Researcher: The target is nucleoid-associated protein THTE_2680 from Planctomycetota: MLKELAQLTALLRNAKDISEKLEGVMARLKEERIVGSAGGGLVKVEVDGLADPRRVTIEPALLKPEDKDLLEELLVGAMRDAIQKARERHMQLVTEFTGGLPLPGLDIFSKFLGTTE

The starting nanobody, numbered sequentially along its chain, is: QVQLVETGGGLVQPGGSLKLSCAASGSLDNILLAGWYRQAPGKQRELVATMFRSGYTNSEDSVKGRFTISRDNAKNTVYLQMNSLKPEDTAVYYCNAYYYLGRVREYWGQGTQVTVSS

Modeller: Nothing here is measured; all structures and effects on binding are computed predictions.

Researcher: What do Phe52Arg in the binder's CDR2 and Arg103His in CDR3 do?

Modeller: Predicted binding is reduced. Phe52 lies against the target's Leu42, Ala61, Leu62, Asp67 and Leu70. Arginine instead forms a salt bridge with Asp67 and a hydrogen bond to the Ala61 backbone, which probably do not repay the lost hydrophobic packing. The binder's Tyr37 and Tyr56 also lose packing, while His103 only grazes target Glu73.

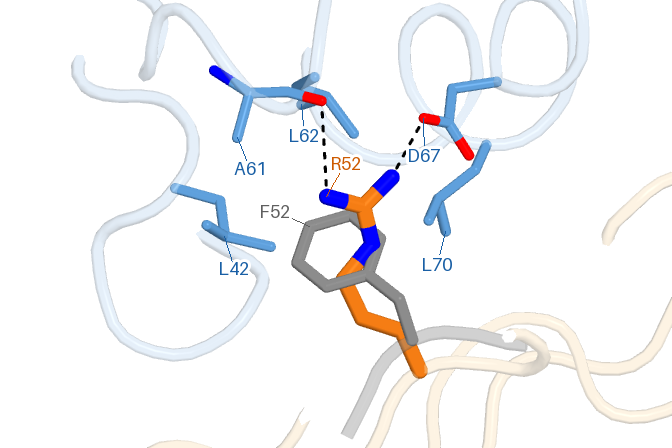
Phe52Arg near Leu42, Ala61, Leu62, Asp67 and Leu70, with the old side chain gray, the new orange and target residues blue. Only one of the repeated predictions is pictured each time, with dashes for its possible hydrogen bonds; the description keeps to bonds found in a majority of the models.

Researcher: And Tyr56Leu in CDR2 with Tyr100His in CDR3?

Modeller: Predicted binding is essentially unchanged, so the starting design remains the running best. Leucine loosens the tyrosine's contact with target Ala61, while histidine turns a glancing contact with target Asp69 into packing and a hydrogen bond. The effects may cancel, or both may be small.

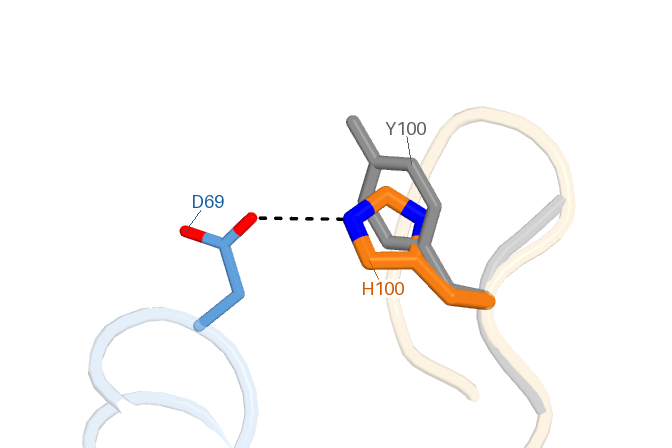
Tyr100His beside target Asp69.

Researcher: What about Leu33Ile in CDR1 with Tyr99Phe in CDR3?

Modeller: This mutant comes out far behind in the prediction, with no reliable binding position. Leu33 rests on the target's Leu42 and Leu70, whereas Tyr99 has no stable contact. Isoleucine is just as hydrophobic but branches nearer the backbone, so shape may matter, though Phe99 could also be responsible.

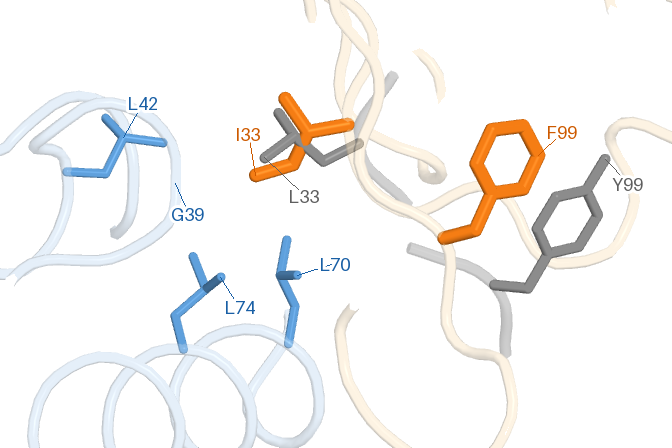
Leu33Ile and Tyr99Phe, with target Gly39, Leu42, Leu70 and Leu74.

Researcher: How does Tyr56Asn fare with Tyr98Trp, Arg103Gly and Val104Ala in CDR3?

Modeller: The set is computed to be highly unfavorable, and its placement is uncertain. In the running best, Tyr98 and Val104 cover a target helix, the former at Leu70, Glu73 and Leu74, the latter at Asp69 and Glu73. Enlarging one and shrinking the other could spoil that fit, but the other mutations may contribute.

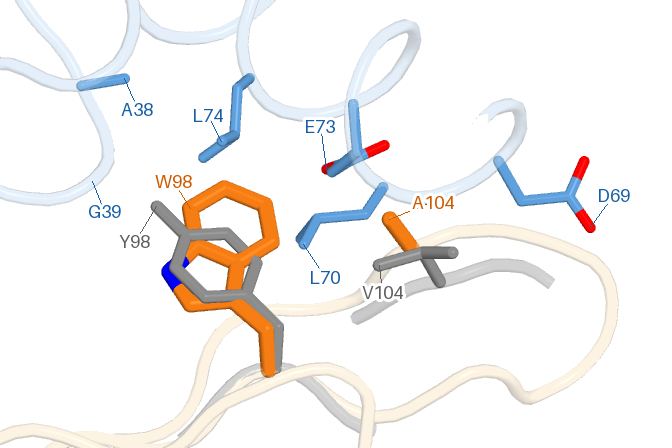
Tyr98Trp and Val104Ala overlaid on the earlier pose, near target Asp69, Leu70, Glu73 and Leu74.

Researcher: Suppose Leu33Ile comes with Thr50Asn in CDR2, Tyr56Asn and Tyr100Arg?

Modeller: That mutant is predicted to bind more weakly. Ile33 keeps target Leu70 but exchanges Leu42 for Leu74, and Asn50 only brushes Leu42. Asn56 and Arg100 make no lasting contact, and the binder's Tyr98 shifts from target Glu73 to Gly39. Thinner coverage of Leu42 and Ala61 may explain the decline.

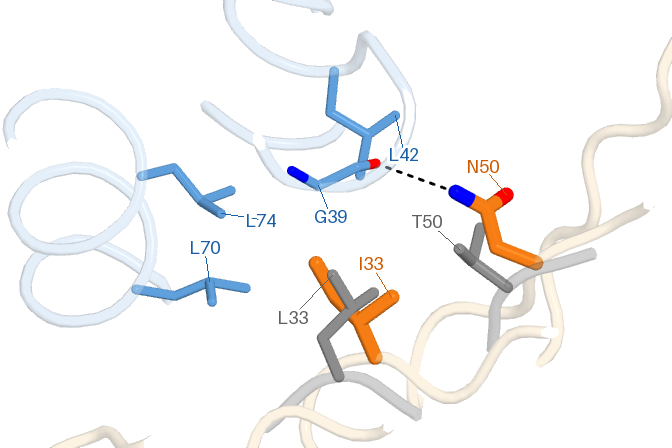
Leu33Ile and Thr50Asn, with target Gly39, Leu42, Leu70 and Leu74.

Researcher: What happens with Leu33Pro, Phe52Ala, Tyr98Phe and Val104Ser?

Modeller: Predicted binding is sharply reduced, and no dependable complex emerges. All four original side chains pack against the target. Alanine and serine offer less nonpolar surface, proline constrains the backbone, and phenylalanine lacks tyrosine's hydroxyl. Their separate costs cannot be told apart.

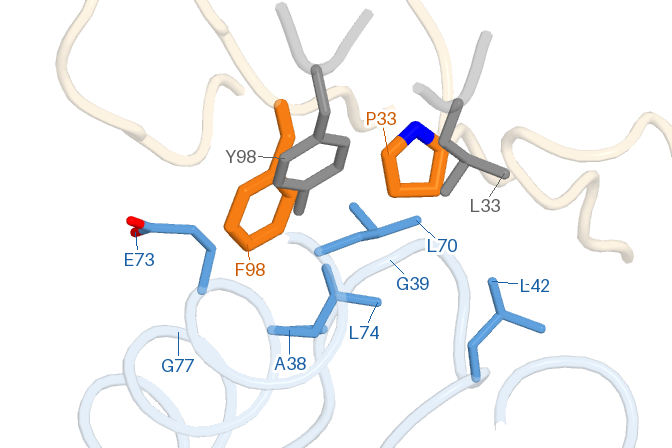
Tyr98Phe and Leu33Pro, near target Leu42, Leu70, Glu73 and Leu74.

Researcher: And Leu32Gln in CDR1 with Phe52Leu, Tyr98Glu and Val104Phe?

Modeller: Together they are computed to be unfavorable. Gln32 still meets target Leu70, and Phe104 reaches it too. Leu52 keeps the target's Leu42, Ala61 and Leu62 but loses Asp67 and Leu70. Glu98 gives up most of the tyrosine's packing and puts a negative charge near target Glu73, a plausible cost even though the binder's Tyr56 gains a hydrogen bond to target Glu59.

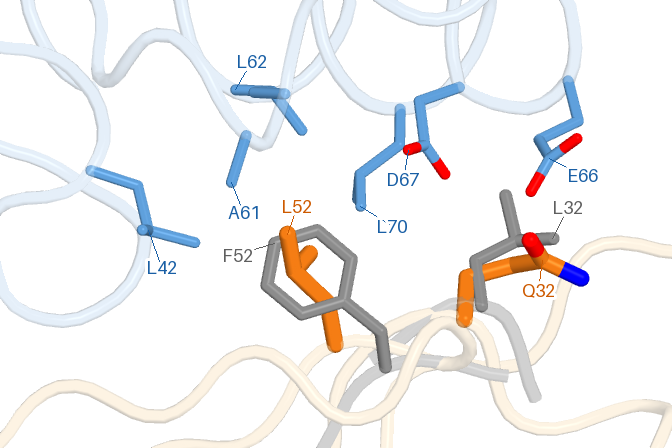
Phe52Leu and Leu32Gln, near target Leu42, Ala61, Leu62, Asp67 and Leu70.

Researcher: How about Leu32Val with Phe52Lys?

Modeller: The pair comes out behind in the prediction. Val32 preserves the contact with target Leu70. Lys52, like arginine, pairs with the target's Asp67 and hydrogen-bonds to its Ala61 backbone while abandoning Leu42, Leu62 and Leu70. This again suggests that the patch prefers a hydrophobic partner.

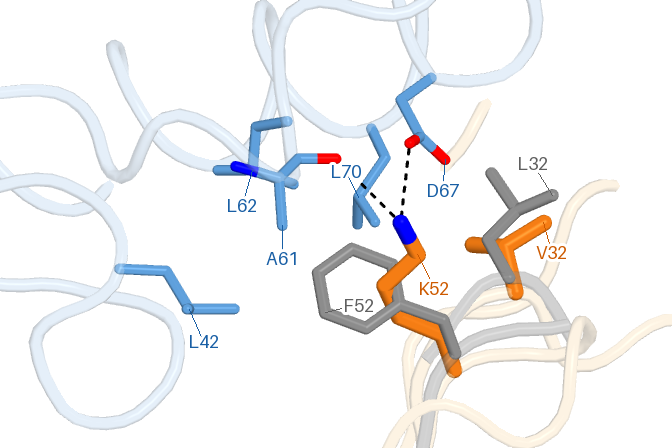
Phe52Lys and Leu32Val, near target Leu42, Ala61, Leu62, Asp67 and Leu70.

Researcher: What do Leu32Ile and Arg103Trp give?

Modeller: The mutant is predicted to bind much more weakly, without a trustworthy pose. Leu32 leans on target Leu70, and Arg103 has no steady partner. Those contacts do not explain so large a drop from an isomer swap and a change at a non-contacting position.

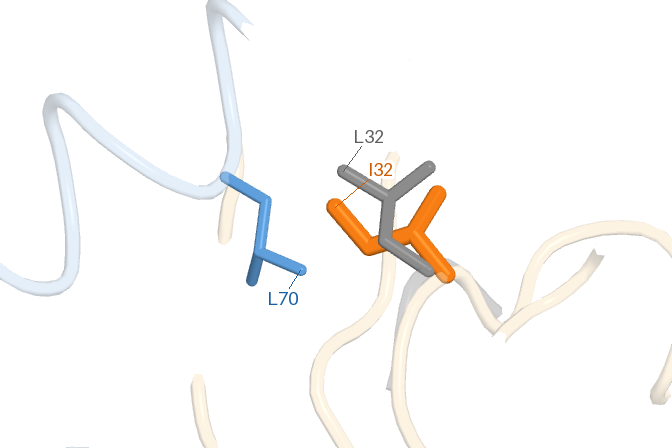
Leu32Ile beside target Leu70.

Researcher: And Leu32Ile with Phe52Trp, Tyr98Leu and Tyr100Asn?

Modeller: Predicted binding is greatly reduced, and the pose is unresolved. Tryptophan may be too bulky where Phe52 meets the target's Leu42 and Leu62, and leucine may cover less of the target helix than Tyr98. Leu32Ile also appears in the previous mutant, so it remains a suspect.

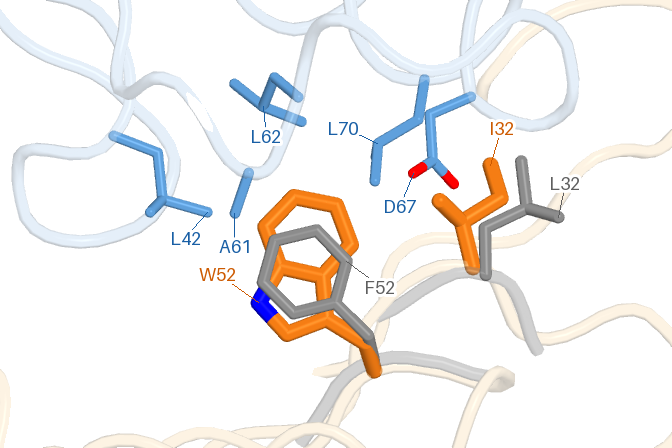
Phe52Trp and Leu32Ile overlaid on the earlier pose, near target Leu42, Ala61, Leu62 and Leu70.

Researcher: What about Tyr56Gly and Asn58Lys, both in CDR2?

Modeller: Predicted binding is improved, and this becomes the running best. Asn58 only skims target Leu42, whereas lysine forms a salt bridge with Glu59 in a target loop. Glycine gives up the contact with target Ala61, and the binder's Phe52 shifts from target Leu70 to Glu59. The charge pair is a plausible source of the gain, although glycine's flexibility could also help.

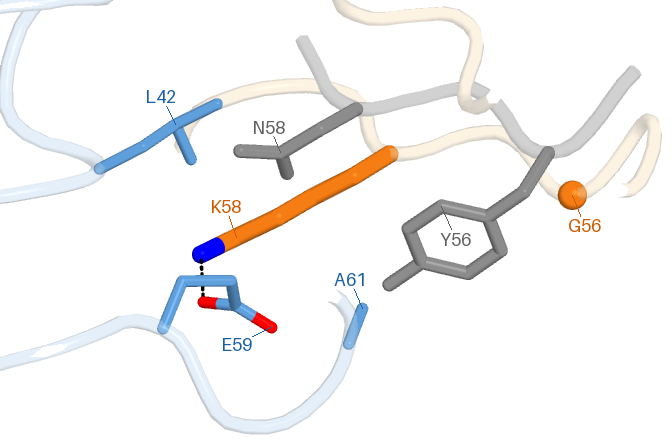
Asn58Lys and Tyr56Gly, with target Leu42, Glu59 and Ala61.

Researcher: From there, what do Leu33Glu, Gly56Asn, Lys58Asn and Tyr98Trp do?

Modeller: They are computed to be strongly unfavorable. Glu33 loses target Leu42 and brings a charge against the hydrophobic Leu70, while Asn58 cannot keep the salt bridge to target Glu59. These changes probably outweigh Asn56's new hydrogen bond to the target's Ala61 backbone. Trp98 touches the same target leucines as the tyrosine.

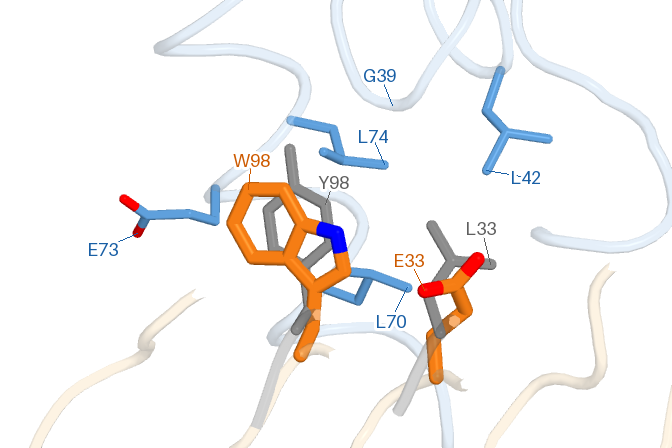
Tyr98Trp and Leu33Glu, near target Leu42, Leu70, Glu73 and Leu74.

Researcher: And Leu33Phe with Tyr98Ile?

Modeller: This mutant falls far behind in the prediction and has no convincing placement. Leu33 and Tyr98 both rest on target Leu70, with Leu42 and Leu74 alongside. Both replacements are hydrophobic, which suggests that shape matters here as well as oiliness.

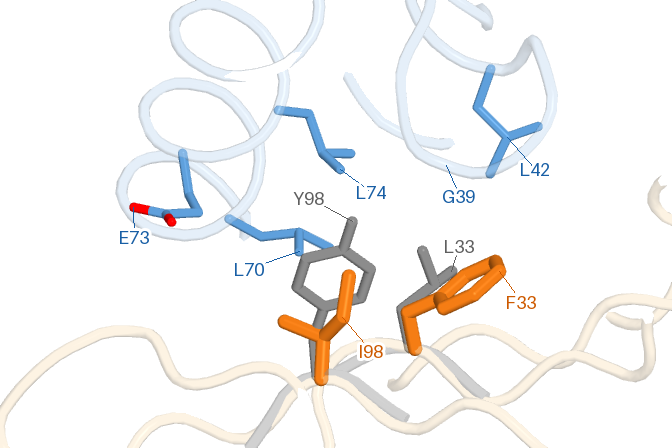
Leu33Phe and Tyr98Ile overlaid on the earlier pose, near target Leu42, Leu70 and Leu74.

Researcher: How do Lys58Ala and Tyr100Asp fare?

Modeller: Much weaker binding is predicted, with the pose left uncertain. Alanine removes the charge that pairs with target Glu59, and aspartate adds a negative charge where Tyr100 grazes target Asp69. Either could suit this acidic surface poorly.

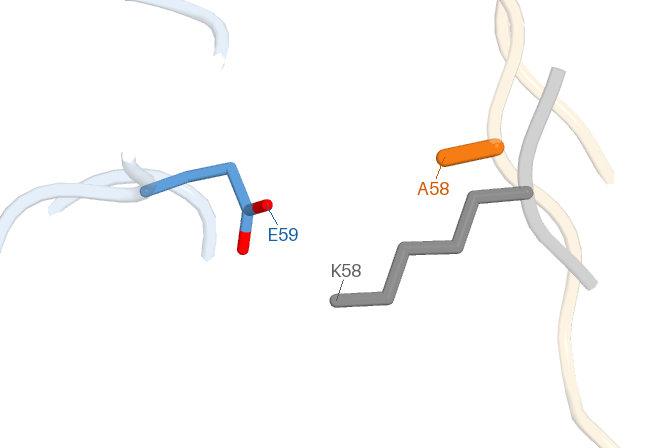
Lys58Ala beside target Glu59.

Researcher: What about Lys58Asn with Val104Ala?

Modeller: Predicted binding is heavily reduced, and no clear arrangement is found. Asparagine cannot form the salt bridge to target Glu59, and alanine trims a valine that now contacts the target's Asp69, Leu70 and Glu73. Weakening both sites at once may account for it.

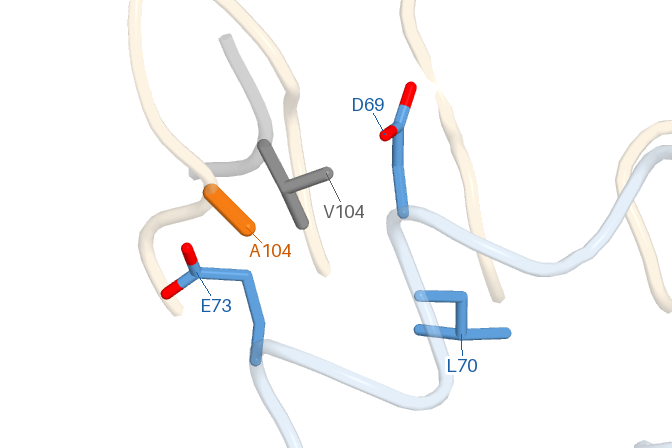
Val104Ala, with target Asp69, Leu70 and Glu73.

Researcher: And Ser54Glu in CDR2 with Val104His?

Modeller: The pair is computed to be very unfavorable, leaving the binding position in doubt. Ser54 lightly contacts target Lys64, so glutamate might seem a natural partner, but any benefit is hidden. The larger, more polar histidine may fit the target helix less well than valine.

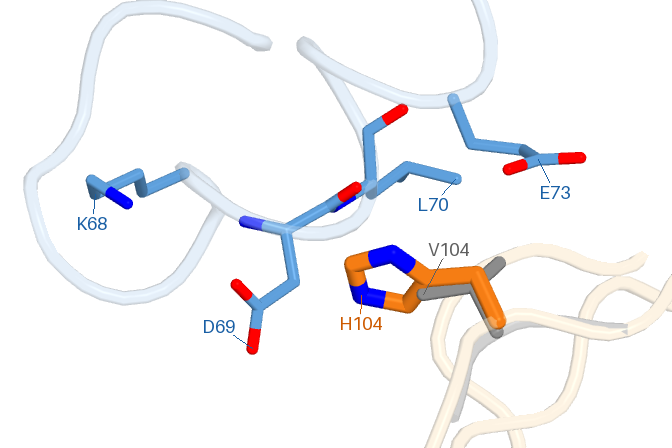
Val104His overlaid on the earlier pose, near target Lys68, Asp69, Leu70 and Glu73.

Researcher: What do Phe52Leu, Gly56Phe and Thr57Ile in CDR2 do with Tyr100Asn?

Modeller: The mutant is predicted to bind more tightly and becomes the running best. Leu52 retains the target's Leu42, Ala61 and Leu62, while Phe56 covers Glu59 and Ala61 where glycine offered nothing. The binder's Leu33 gains target Leu74. Lys58 loses its salt bridge but now lies on target Leu42 and hydrogen-bonds to the Gly40 backbone. Ile57 makes no steady contact, and Asn100 only grazes target Asp69. Broader packing may explain the gain, but no single mutation can take the credit.

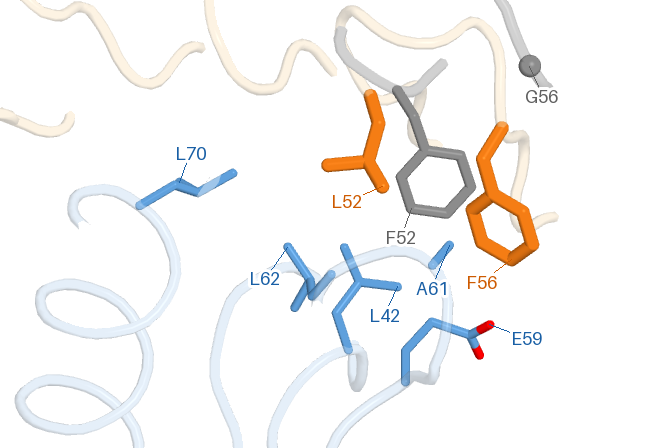
Phe52Leu and Gly56Phe, near target Leu42, Glu59, Ala61, Leu62 and Leu70.

Researcher: On that background, what about Leu33Tyr, Leu52Phe, Phe56Asn and Lys58Asn?

Modeller: They come out far behind in the prediction, with no credible pose. Tyrosine may crowd Leu33's site among the target's Gly39, Leu42, Leu70 and Leu74, and the asparagines replace the ring on target Ala61 and the long side chain on Leu42. Phe52 is present in earlier running bests, so it is a less likely cause.

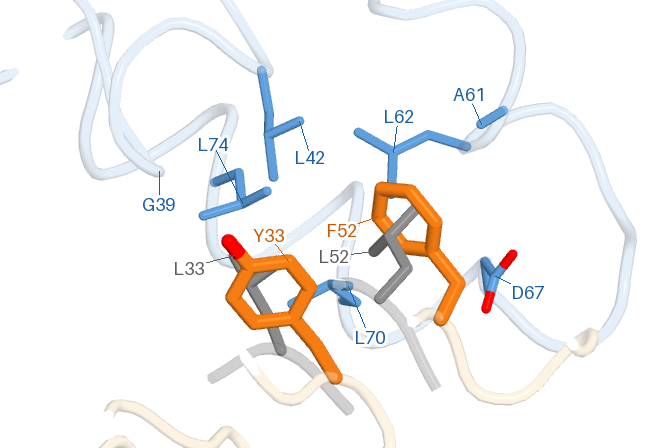
Leu52Phe and Leu33Tyr, near target Gly39, Leu42, Ala61, Leu62, Leu70 and Leu74.

Researcher: Which design is best overall?

Modeller: The one carrying Phe52Leu, Tyr56Phe, Thr57Ile, Asn58Lys and Tyr100Asn. It is predicted to bind far more tightly than the start, with moderate confidence in the interface.

Its sequence is: QVQLVETGGGLVQPGGSLKLSCAASGSLDNILLAGWYRQAPGKQRELVATMLRSGFIKSEDSVKGRFTISRDNAKNTVYLQMNSLKPEDTAVYYCNAYYNLGRVREYWGQGTQVTVSS

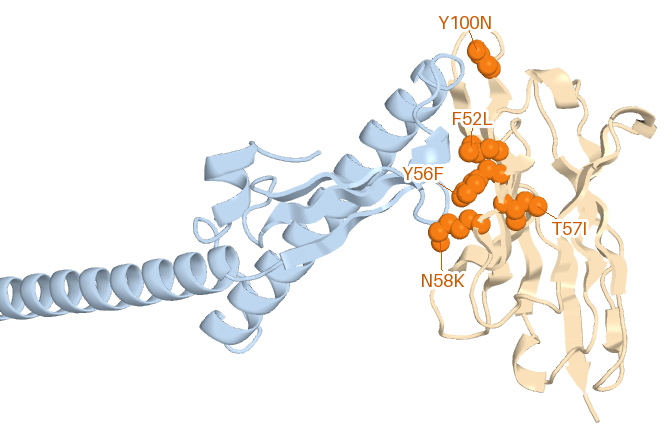
The final complex, target pale blue and binder pale orange, with side chains that differ from the start as orange spheres.

Researcher: What does this target want from a binder?

Modeller: The predictions favor hydrophobic coverage of the target's Leu42, Ala61, Leu62, Leu70 and Leu74. The binder supplies it through Leu32 and Leu33, leucine or phenylalanine at 52, and Tyr98 and Val104 along the helix, with Phe56 adding to it in the best design. Framework Tyr37 and Leu47 sit against target Gly40, with Tyr37 hydrogen-bonding to its backbone. Lysine appears to suit binder position 58, where it can either pair with target Glu59 or reach Leu42 and Gly40.

The predictions argue against trading hydrophobic packing at binder position 52 for a salt bridge, placing acidic residues at 33, 98 or 100, or shortening Lys58. Every mutant that alters Leu32, Leu33, Tyr98 or Val104 also comes out behind. Since mutations always come in groups, these preferences are inferences, but they favor preserving those side chains and refining CDR2 around them.